Target, a bacterial toxin-antitoxin system protein from Eubacteriales: MSISKEKFDEIKSRYSTLLILEADPIEALNFVHDLLYAEADAIKENEPYATVSIKRLESAAYEVFALGHEVEDLI
Starting antibody, heavy-chain and light-chain variable domains: VH: QVQLQESGPGLVKPSETLSLTCAVSGYSISRLYALGWIRQPPGKGLEWIGSIAGSRYTNYNPSLKSRVTISVDTSKNQFSLKLSSVTAADTAVYYCAGKELKKDYIENWGQGTLVTVSS VL: QSVLTQPPSVSAAPGQKVTISCSGSSSNIGDNDVSWYQQLPGTAPKKLIYDNSNRPSGIPDRFSGSKSGTSATLGITGLQTGDEADYYCGTYDTFSELVFGGGTKLEIK

Predicted structure:
């Protein structure tokens, strides 16, 4: 994981209910979305030629975001 | 159907901050994934200013990055652009745009608003 | 100055066909999918082609796109006077920056 501990803790703090992940799938998906983008940003800073990895992470973040809304529509 | 509408002052003095708001109607802004701003100087081409994904992850044009802030206000169903320290080179039509989930090939663009930087 | 190069203008008669080229580099068109936009006079741009060759719903099949190497091409057949517009290519570059071509004015004569 190339993101810093401080960034990880910042993201975790947005989702105080993540300690109860099985109880709120929308919060879990939002946490995963935030981590994917934070990793993409860390790669942009540290590995400027890793454009394929950045695009894959951003695409995964999009799919997680879209899945969260599909789940929300079902519940 | 999603509709976007730009608003803000049409005239800004040099060295001041250009501030625009994009109001989204017909759809919750929280369900738009990528929200962005594009500008077009009169008689010239399109220039991407920046975008925000998931209401918090910004990506800015490197030539403008030091002067640009894009933010989202989900409670008002709006997002905004601030461009600081403007000059005459920032005179352009400014468009906001948003991408609906599952319609990943169509952005919805606002009608555009002309901002002139002049004394 | 635009990152992607397009001819400034093209022209053709109604019913004819044109192609509009878009030239880039390995860091943008070479590695990334290309979109095309139509801007009718006095209006906002509208996406015509995404992912190099796909048409959004409602775009007629006389609009086509392709990509080869570091270049992309928009094809328009059966030209109509309503096709008179500016056409832009767009793609990502290194660091997920969105870049556009300088635009091509299509004149129907």
């Amino acid at each position: 994981m190339s993101i810093s501990k401080e960034k990880f803790d910042e993201i975790k703090s947005r989702y105080s209910t993540l300690l109860i992940l099985e109880a709120d799938p929308i919060e879990a998906l939002n946490f995963v979305h935030d981590l994917l983008y934070a990793e993409a940003d860390a790669i942009k800073e540290n590995e400027p030629y890793a454009t394929v990895s950045i695009k894959r992470l951003e695409s995964a973040a999009y799919e997680v975001f879209a899945l969260g809304h599909e789940v929300e529509d079902l519940i | 159907q999603v509709q976007l509408q730009e608003s803000g002052p049409g005239l800004v003095k040099p060295s001041e901050t250009l501030s625009l708001t994009c109001a989204v109607s017909g759809y919750s802004i929280s369900r738009l994934y990528a929200l962005g701003w594009i500008r077009q100087p009169p008689g010239k081409g399109l220039e991407w200013i920046g975008s925000i994904a998931g209401s918090r992850y910004t990506n800015y044009n490197p030539s403008l990055k030091s002067r640009v802030t894009i933010s989202v206000d989900t409670s008002k169903n709006q997002f905004s652009l601030k461009l600081s320290s403007v000059t005459a080179a920032d005179t352009a039509v400014y468009y906001c745009a948003g991408k609906e989930l599952k319609k990943d090939y169509i952005e919805n663009w606002g009608q555009g608003t002309l901002v002139t930087v002049s004394s | 100055q635009s990152v992607l190069t397009q001819p400034p203008s093209v022209s053709a008669a109604p019913g004819q066909k044109v192609t509009i080229s878009c030239s880039g580099s390995s860091s943008n068109i070479g590695d990334n999918d290309v979109s095309w936009y139509q801007q009718l006079p006095g209006t906002a741009p509208k996406k015509l082609i995404y992912d190099n060759s796909n048409r959004p719903s409602g775009i007629p099949d006389r609009f086509s796109g392709s990509k080869s190497g570091t270049s992309a091409t928009l094809g328009i057949t059966g030209l109509q006077t309503g096709d008179e517009a500016d056409y832009y290519c767009g793609t990502y570059d290194t660091f997920s920056e969105l870049v556009f071509g300088g635009g091509t004015k299509l004149e129907i004569k």

The site lay on the target's helices. It mixed aromatic residues (Y37, Y62, F65), acids (D34, E58, D73), lysines (K44, K55) and two histidines (H33, H69), so both greasy and charged side chains could find partners there. Antibody residues are numbered sequentially along each chain. Every structure and every outcome below was computed; nothing was measured. The starting antibody had no reliable predicted placement on the target, so its contacts could not be described.

The first variant carried three substitutions in the second heavy-chain loop (CDR-H2): A53L, S55G and Y57I. It was favored by the calculation and became the best design so far. In its predicted pose, heavy-chain L53 and I57 both lay against target Y37, while G55 had no lasting contact. Two greasy side chains beside an aromatic ring probably helped, though the three changes were not separated.

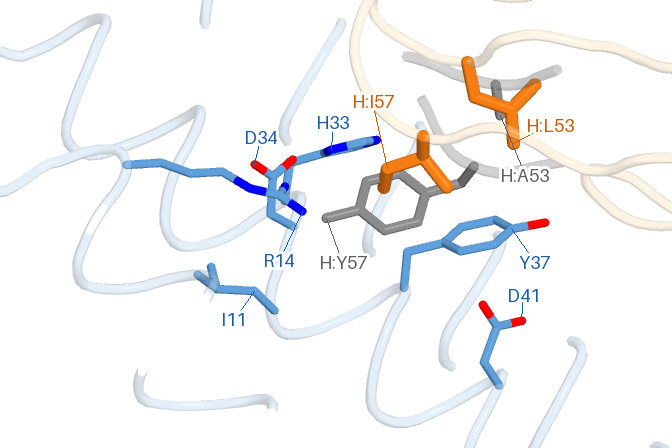
Heavy-chain A53L and Y57I near target Y37, H33 and D34, with the old side chains gray, the new ones orange and the target's residues blue. Only one of the repeated predictions is pictured each time, with dashes for its possible hydrogen bonds; the text counts only contacts that most of the models share.

The next variant changed the first heavy-chain loop (CDR-H1), with R31K and Y33F. Heavy-chain R31 had rested on target H69 and paired with the acid D73; Y33 had hydrogen-bonded to H33 and packed against H33, Y62 and F65. The pair was predicted to be severely damaging, and the best design so far stood. No dependable placement remained. Phenylalanine cannot make the tyrosine's side-chain hydrogen bond, a likely part of the loss, but the lysine's share was unknown.

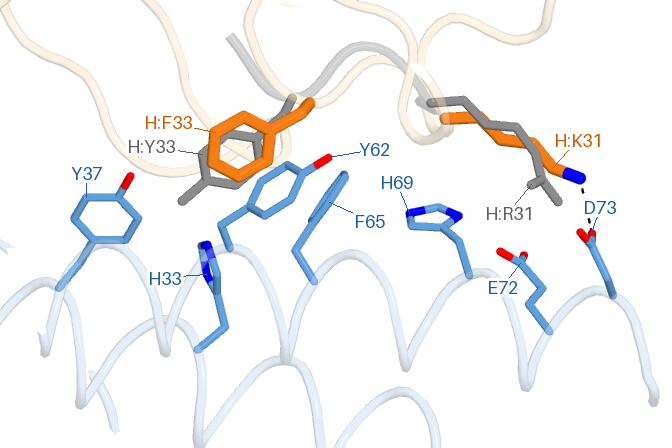
Heavy-chain R31K and Y33F beside target H33, Y62, F65, H69 and D73.

R56G then tested one CDR-H2 position alone. Heavy-chain R56 had formed a salt bridge with target D34, hydrogen-bonded to Y15 and H33, and packed on N30 and D34, despite sitting near the like-charged R14. The calculation strongly disfavored the substitution, which was not kept. The predicted complex lost its definition, plausibly because glycine has no side chain to replace the charge and reach of arginine.

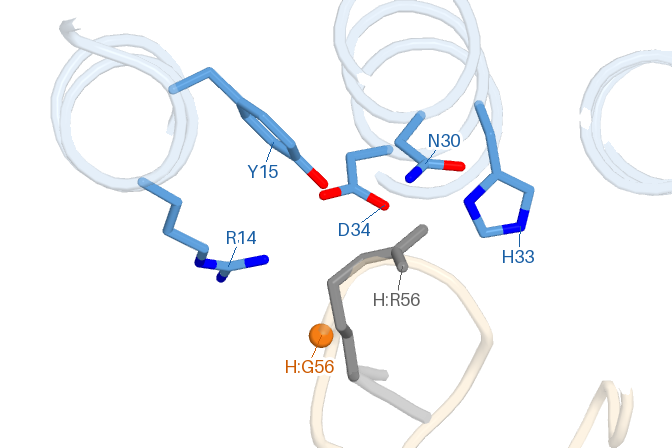
Heavy-chain R56G near target R14, Y15, N30, H33 and D34.

Another variant paired heavy-chain Y33Q with light-chain F95M, in the third light-chain loop (CDR-L3). Y33 had the contacts already described; F95 packed on target E58 and Y62, and its backbone hydrogen-bonded to Y37. Together the substitutions were predicted to weaken binding greatly, and were dropped. No trustworthy pose was left to compare. Both replacements removed an aromatic ring from a site rich in them, which may have mattered, but neither was tested alone.

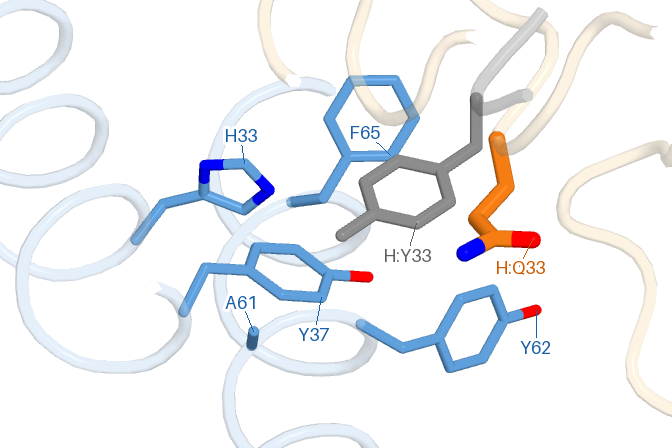
Heavy-chain Y33Q near target H33, Y37, A61, Y62 and F65.

Three loops changed together in the variant with heavy-chain S30I, heavy-chain D104Y and light-chain F95L. The backbone of S30 had hydrogen-bonded to target H69, D104 (in the third heavy-chain loop, CDR-H3) had no steady contact, and F95 was placed as before. The set was predicted to be neutral, so the best design so far did not change. I30 kept the backbone bond and added packing on H69, Y104 only grazed Y62 and E63, and L95 moved to P48. Light-chain Y92 gained a hydrogen bond to E58, and T94 gained packing on T51 and I54. These gains may have offset the loss of the F95 contacts.

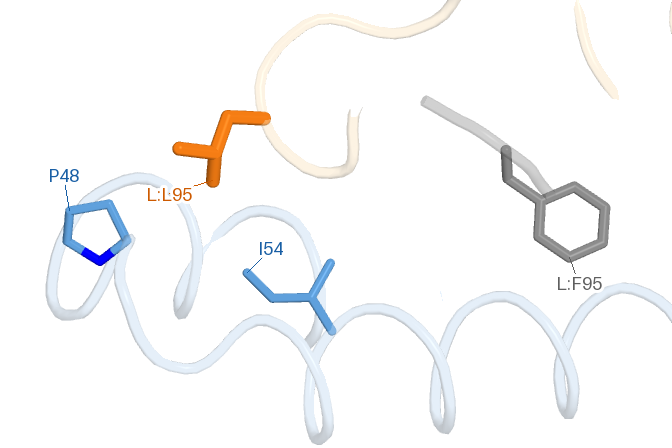
Light-chain F95L near target P48 and I54, with the old binder laid onto the new pose.

Heavy-chain R31 was next replaced alone, by R31Y; the arginine still packed on target H69 and paired with D73. This was tolerated, with no meaningful change predicted, and was not carried forward. Y31 kept the packing on H69 and exchanged the salt bridge for a hydrogen bond to D73. A side chain both aromatic and polar could apparently stand in for arginine here. Elsewhere, light-chain Y92 gained hydrogen bonds to K44 and E58, while heavy-chain R56 no longer packed on D34.

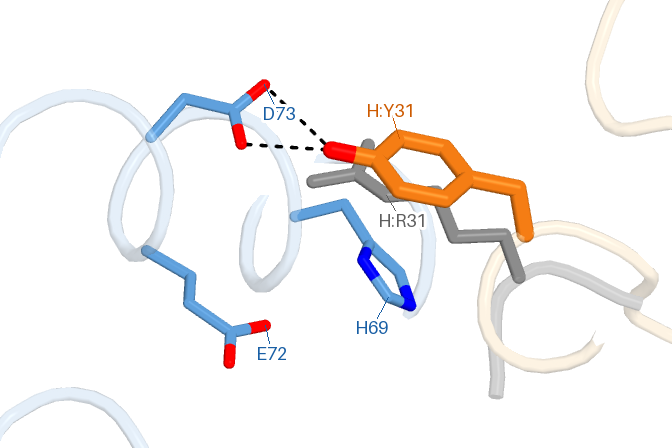
Heavy-chain R31Y near target H69, E72 and D73.

In CDR-L3, light-chain D93 had sat close to target E58, acid near acid, and D93L took that charge away. The calculation scored the variant level with the best design so far, which was retained. L93 found no steady partner on the target, so relief from repulsion may have been worth little without a new contact.

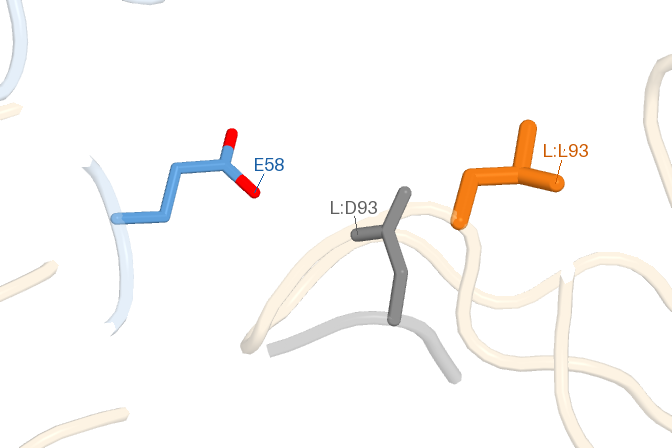
Light-chain D93L near target E58.

One heavy-chain variant combined G55R, L101P and D104S. G55 and D104 had no steady contact, whereas L101, in CDR-H3, packed on target Y62, F65, A66 and H69 and hydrogen-bonded to Y62 through its backbone. The combination was disfavored by the calculation and set aside. Its predicted pose was unreliable. Losing leucine's greasy contacts was one possible cause, but the bulky, charged R55 was equally open to suspicion.

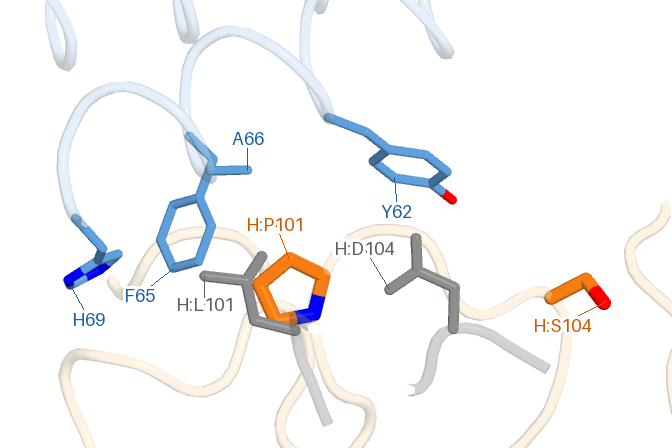
Heavy-chain L101P and D104S near target Y62, F65, A66 and H69.

G54N, R56G and I57Y were then combined in CDR-H2. Heavy-chain G54 had only grazed target F65, R56 had its salt bridge with D34, and I57 packed on Y37. This variant was predicted to be heavily damaging and was rejected. With no settled pose, the contacts could not divide the blame, though the loss of arginine's charge, already costly alone, was a likely contributor.

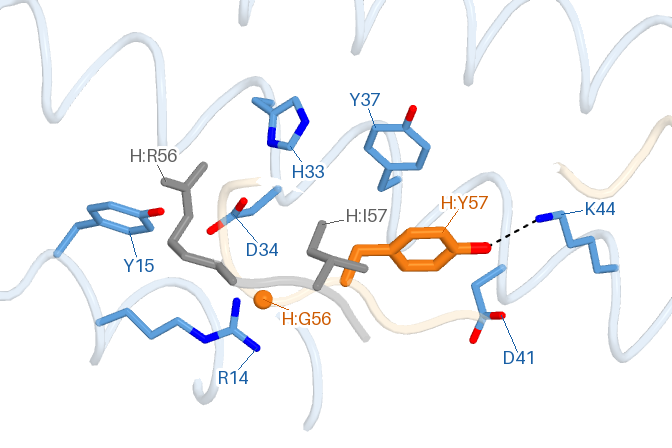
Heavy-chain R56G and I57Y near target R14, H33, D34 and Y37.

A related variant joined R56G and I57R with D104S in CDR-H3. The original heavy-chain residues had the same roles: R56 paired with target D34, I57 lay on Y37, and D104 touched nothing steadily. Binding was predicted to weaken, and the best design so far was kept. Again no firm placement emerged. An arginine at 57 evidently did not make up for the one removed at 56, perhaps because it could not serve D34 from there.

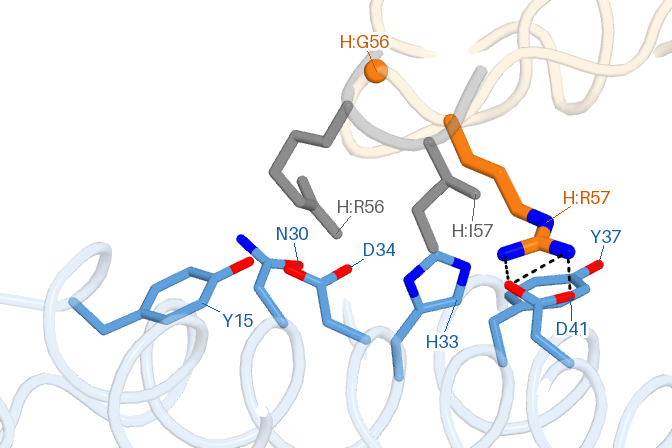
Heavy-chain R56G and I57R near target Y15, N30, H33, D34 and Y37.

Neither residue touched the target steadily in the next pair, heavy-chain A34G in CDR-H1 and K99Q in CDR-H3. The variant was predicted to be advantageous and became the best design so far. G34 and Q99 made no steady contacts either. Light-chain T94 gained packing on target P48, while heavy-chain L101 lost its packing on Y62, F65 and A66. The contacts did not explain the gain.

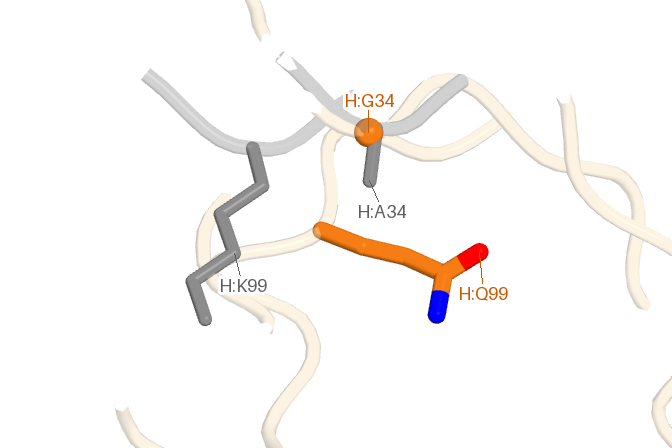
Heavy-chain A34G and K99Q, with no target residue close enough to be drawn.

On that background, heavy-chain L32Q, G54S and L101P were introduced together. L32 and G54 had each grazed target F65, and L101 now had no steady contact. The calculation favored the variant, and all three substitutions were carried forward. Q32 still only grazed F65, S54 packed on it more fully, and P101 packed on Y62. The added contacts may have helped, but no single substitution could claim the gain. L101P had previously appeared in a disfavored set, so its effect seemed to depend on its company.

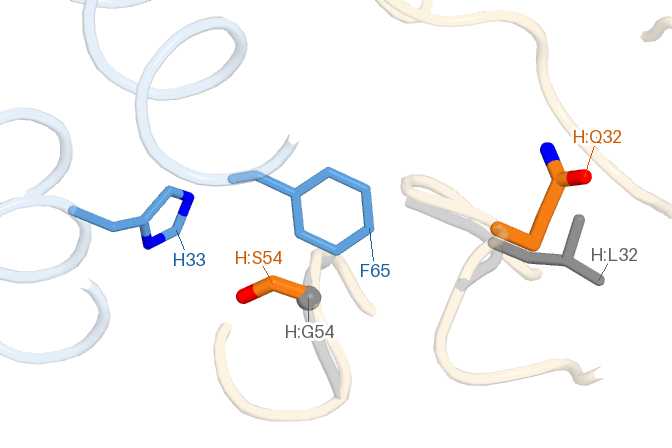
Heavy-chain L32Q and G54S near target H33 and F65.

Q32F put an aromatic side chain where heavy-chain Q32 had grazed target F65. It was predicted to weaken binding and was discarded. F32 still made only slight contact with F65. Light-chain F95 gained packing on K44 but lost it on Y49, and T94 lost P48. These small shifts did not clearly explain the result.

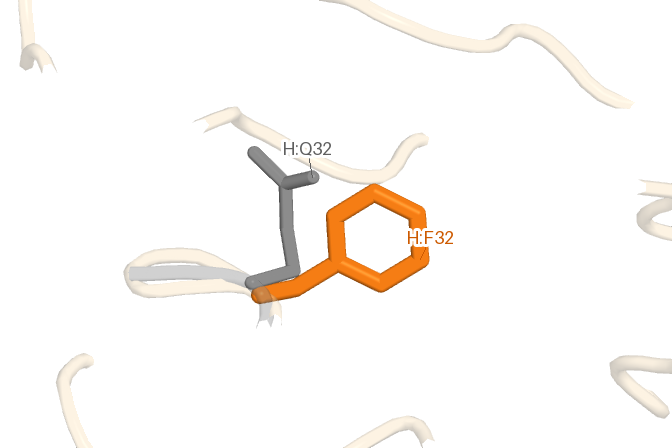
Heavy-chain Q32F, with no target residue close enough to be drawn.

Position 32 changed again in Q32Y, this time with Y33F beside it. Heavy-chain Q32 grazed target F65, while Y33 hydrogen-bonded to H33 and packed on H33, Y62 and F65. The pair was strongly disfavored by the calculation and went no further. F33 kept all the packing but not the hydrogen bond, which suggested that Y33's polar group mattered. S54 gained a hydrogen bond to H33, yet N59 lost one to Y37, and light-chain contacts with P48 and Y49 also disappeared. Y32 still only grazed F65, and its share could not be isolated.

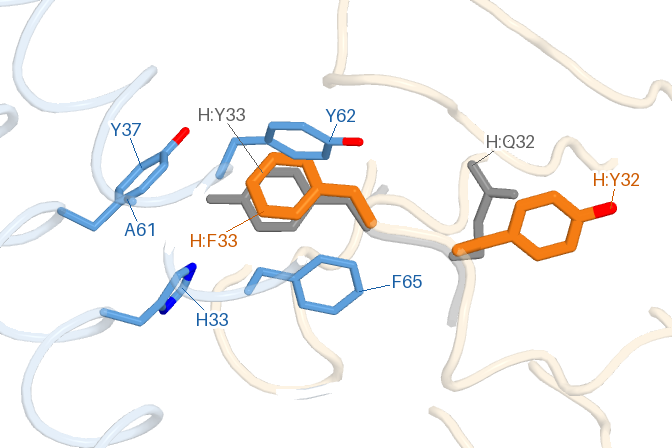
Heavy-chain Q32Y and Y33F near target H33, Y37, A61, Y62 and F65.

Heavy-chain R31V was paired with light-chain T94I. R31 had packed on target H69 and bridged to D73; T94 had packed on P48. A large loss of binding was predicted, and neither substitution was retained. The pose could not be trusted. Valine can neither pair with nor hydrogen-bond to D73, a probable weakness, though T94I may have contributed.

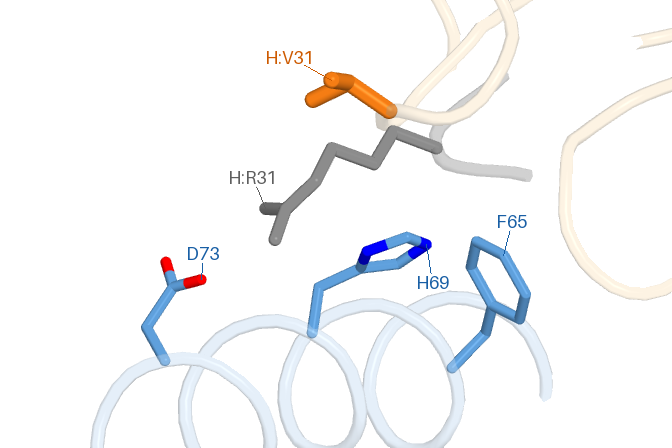
Heavy-chain R31V near target F65, H69 and D73.

Light-chain D93 was revisited with D93P; on this background the aspartate had no steady contact. The substitution was predicted to strengthen binding and gave a new best design so far. P93 only brushed target T51 and K55, but the whole pose shifted. Heavy-chain K102 gained packing on S59, D104 gained a salt bridge with K55, and light-chain D31 gained packing on V52. In exchange, heavy-chain P101 lost Y62, and light-chain D31 and T94 lost contacts with K55 and P48. Proline's stiffness may have favored this arrangement; removing the charge with leucine had been merely neutral on an earlier background.

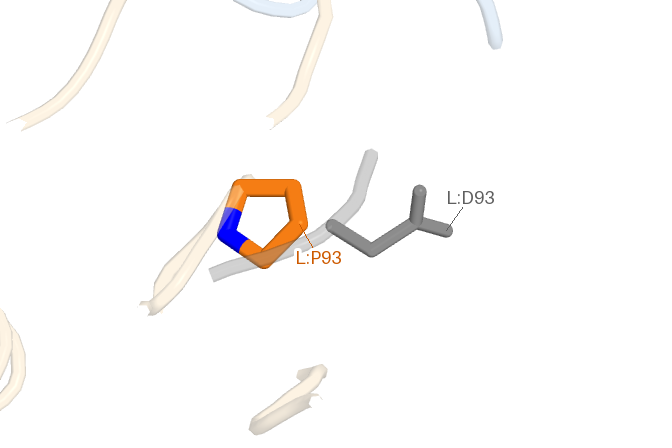
Light-chain D93P, with the old binder laid onto the new pose and no target residue close enough to be drawn.

The last variant, light-chain F95Q, replaced a ring that packed on target Y37, K55, E58 and Y62, while the residue's backbone hydrogen-bonded to E58. It was predicted to be highly damaging, and F95 stayed. Q95 kept the backbone bond, added a side-chain bond to the backbone of E58, and still packed on E58, but its packing on Y37, K55 and Y62 was gone. Polar bonding apparently could not replace the broad aromatic surface. The D104 salt bridge, the D31 packing and a Y92 backbone bond to K55 also vanished.

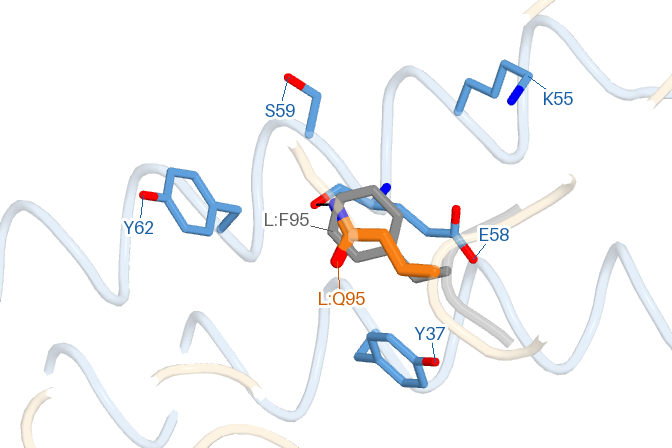
Light-chain F95Q near target Y37, K55, E58, S59 and Y62.

The best design overall was therefore the one that introduced light-chain D93P, with all the earlier accepted substitutions. It was predicted to be far better than the starting antibody.

Final antibody, heavy-chain and light-chain variable domains: VH: QVQLQESGPGLVKPSETLSLTCAVSGYSISRQYGLGWIRQPPGKGLEWIGSILSGRITNYNPSLKSRVTISVDTSKNQFSLKLSSVTAADTAVYYCAGQEPKKDYIENWGQGTLVTVSS VL: QSVLTQPPSVSAAPGQKVTISCSGSSSNIGDNDVSWYQQLPGTAPKKLIYDNSNRPSGIPDRFSGSKSGTSATLGITGLQTGDEADYYCGTYPTFSELVFGGGTKLEIK

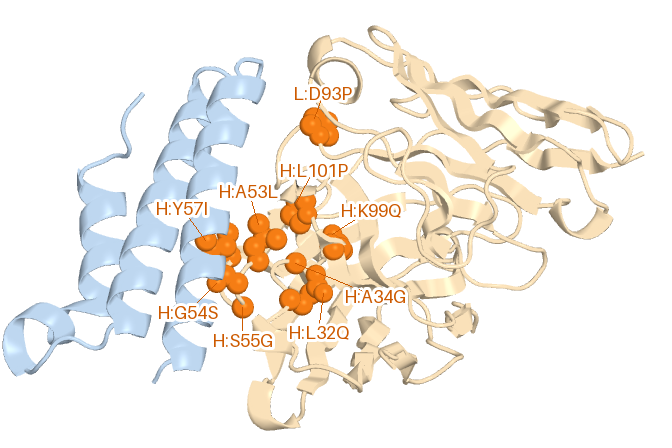
The whole final complex, with the target pale blue, the binder pale orange and the side chains that differ from the start shown as orange spheres.

For this target, the predictions most clearly favored a long, positively charged arginine at heavy-chain 56, facing D34, and an aromatic ring at light-chain 95, among Y37, K55, E58 and Y62. Glycine at 56 and glutamine at 95 each failed alone; leucine at 95 was neutral, but only in company. Tyrosine at heavy-chain 33 also looked important, for its ring and its bond to H33, although its replacements were always tested with other changes. At heavy-chain 31, facing H69 and D73, arginine or tyrosine served about equally, while lysine and valine appeared only in failing pairs.

Greasy residues at heavy-chain 53 and 57 suited Y37, though their separate worth stayed unproven. Glutamine was favored over phenylalanine at heavy-chain 32, and proline at light-chain 93 was the clearest single gain. The predictions advised against stripping the charge that faced D34, giving up the ring at light-chain 95, or assuming that more aromatic surface always helps.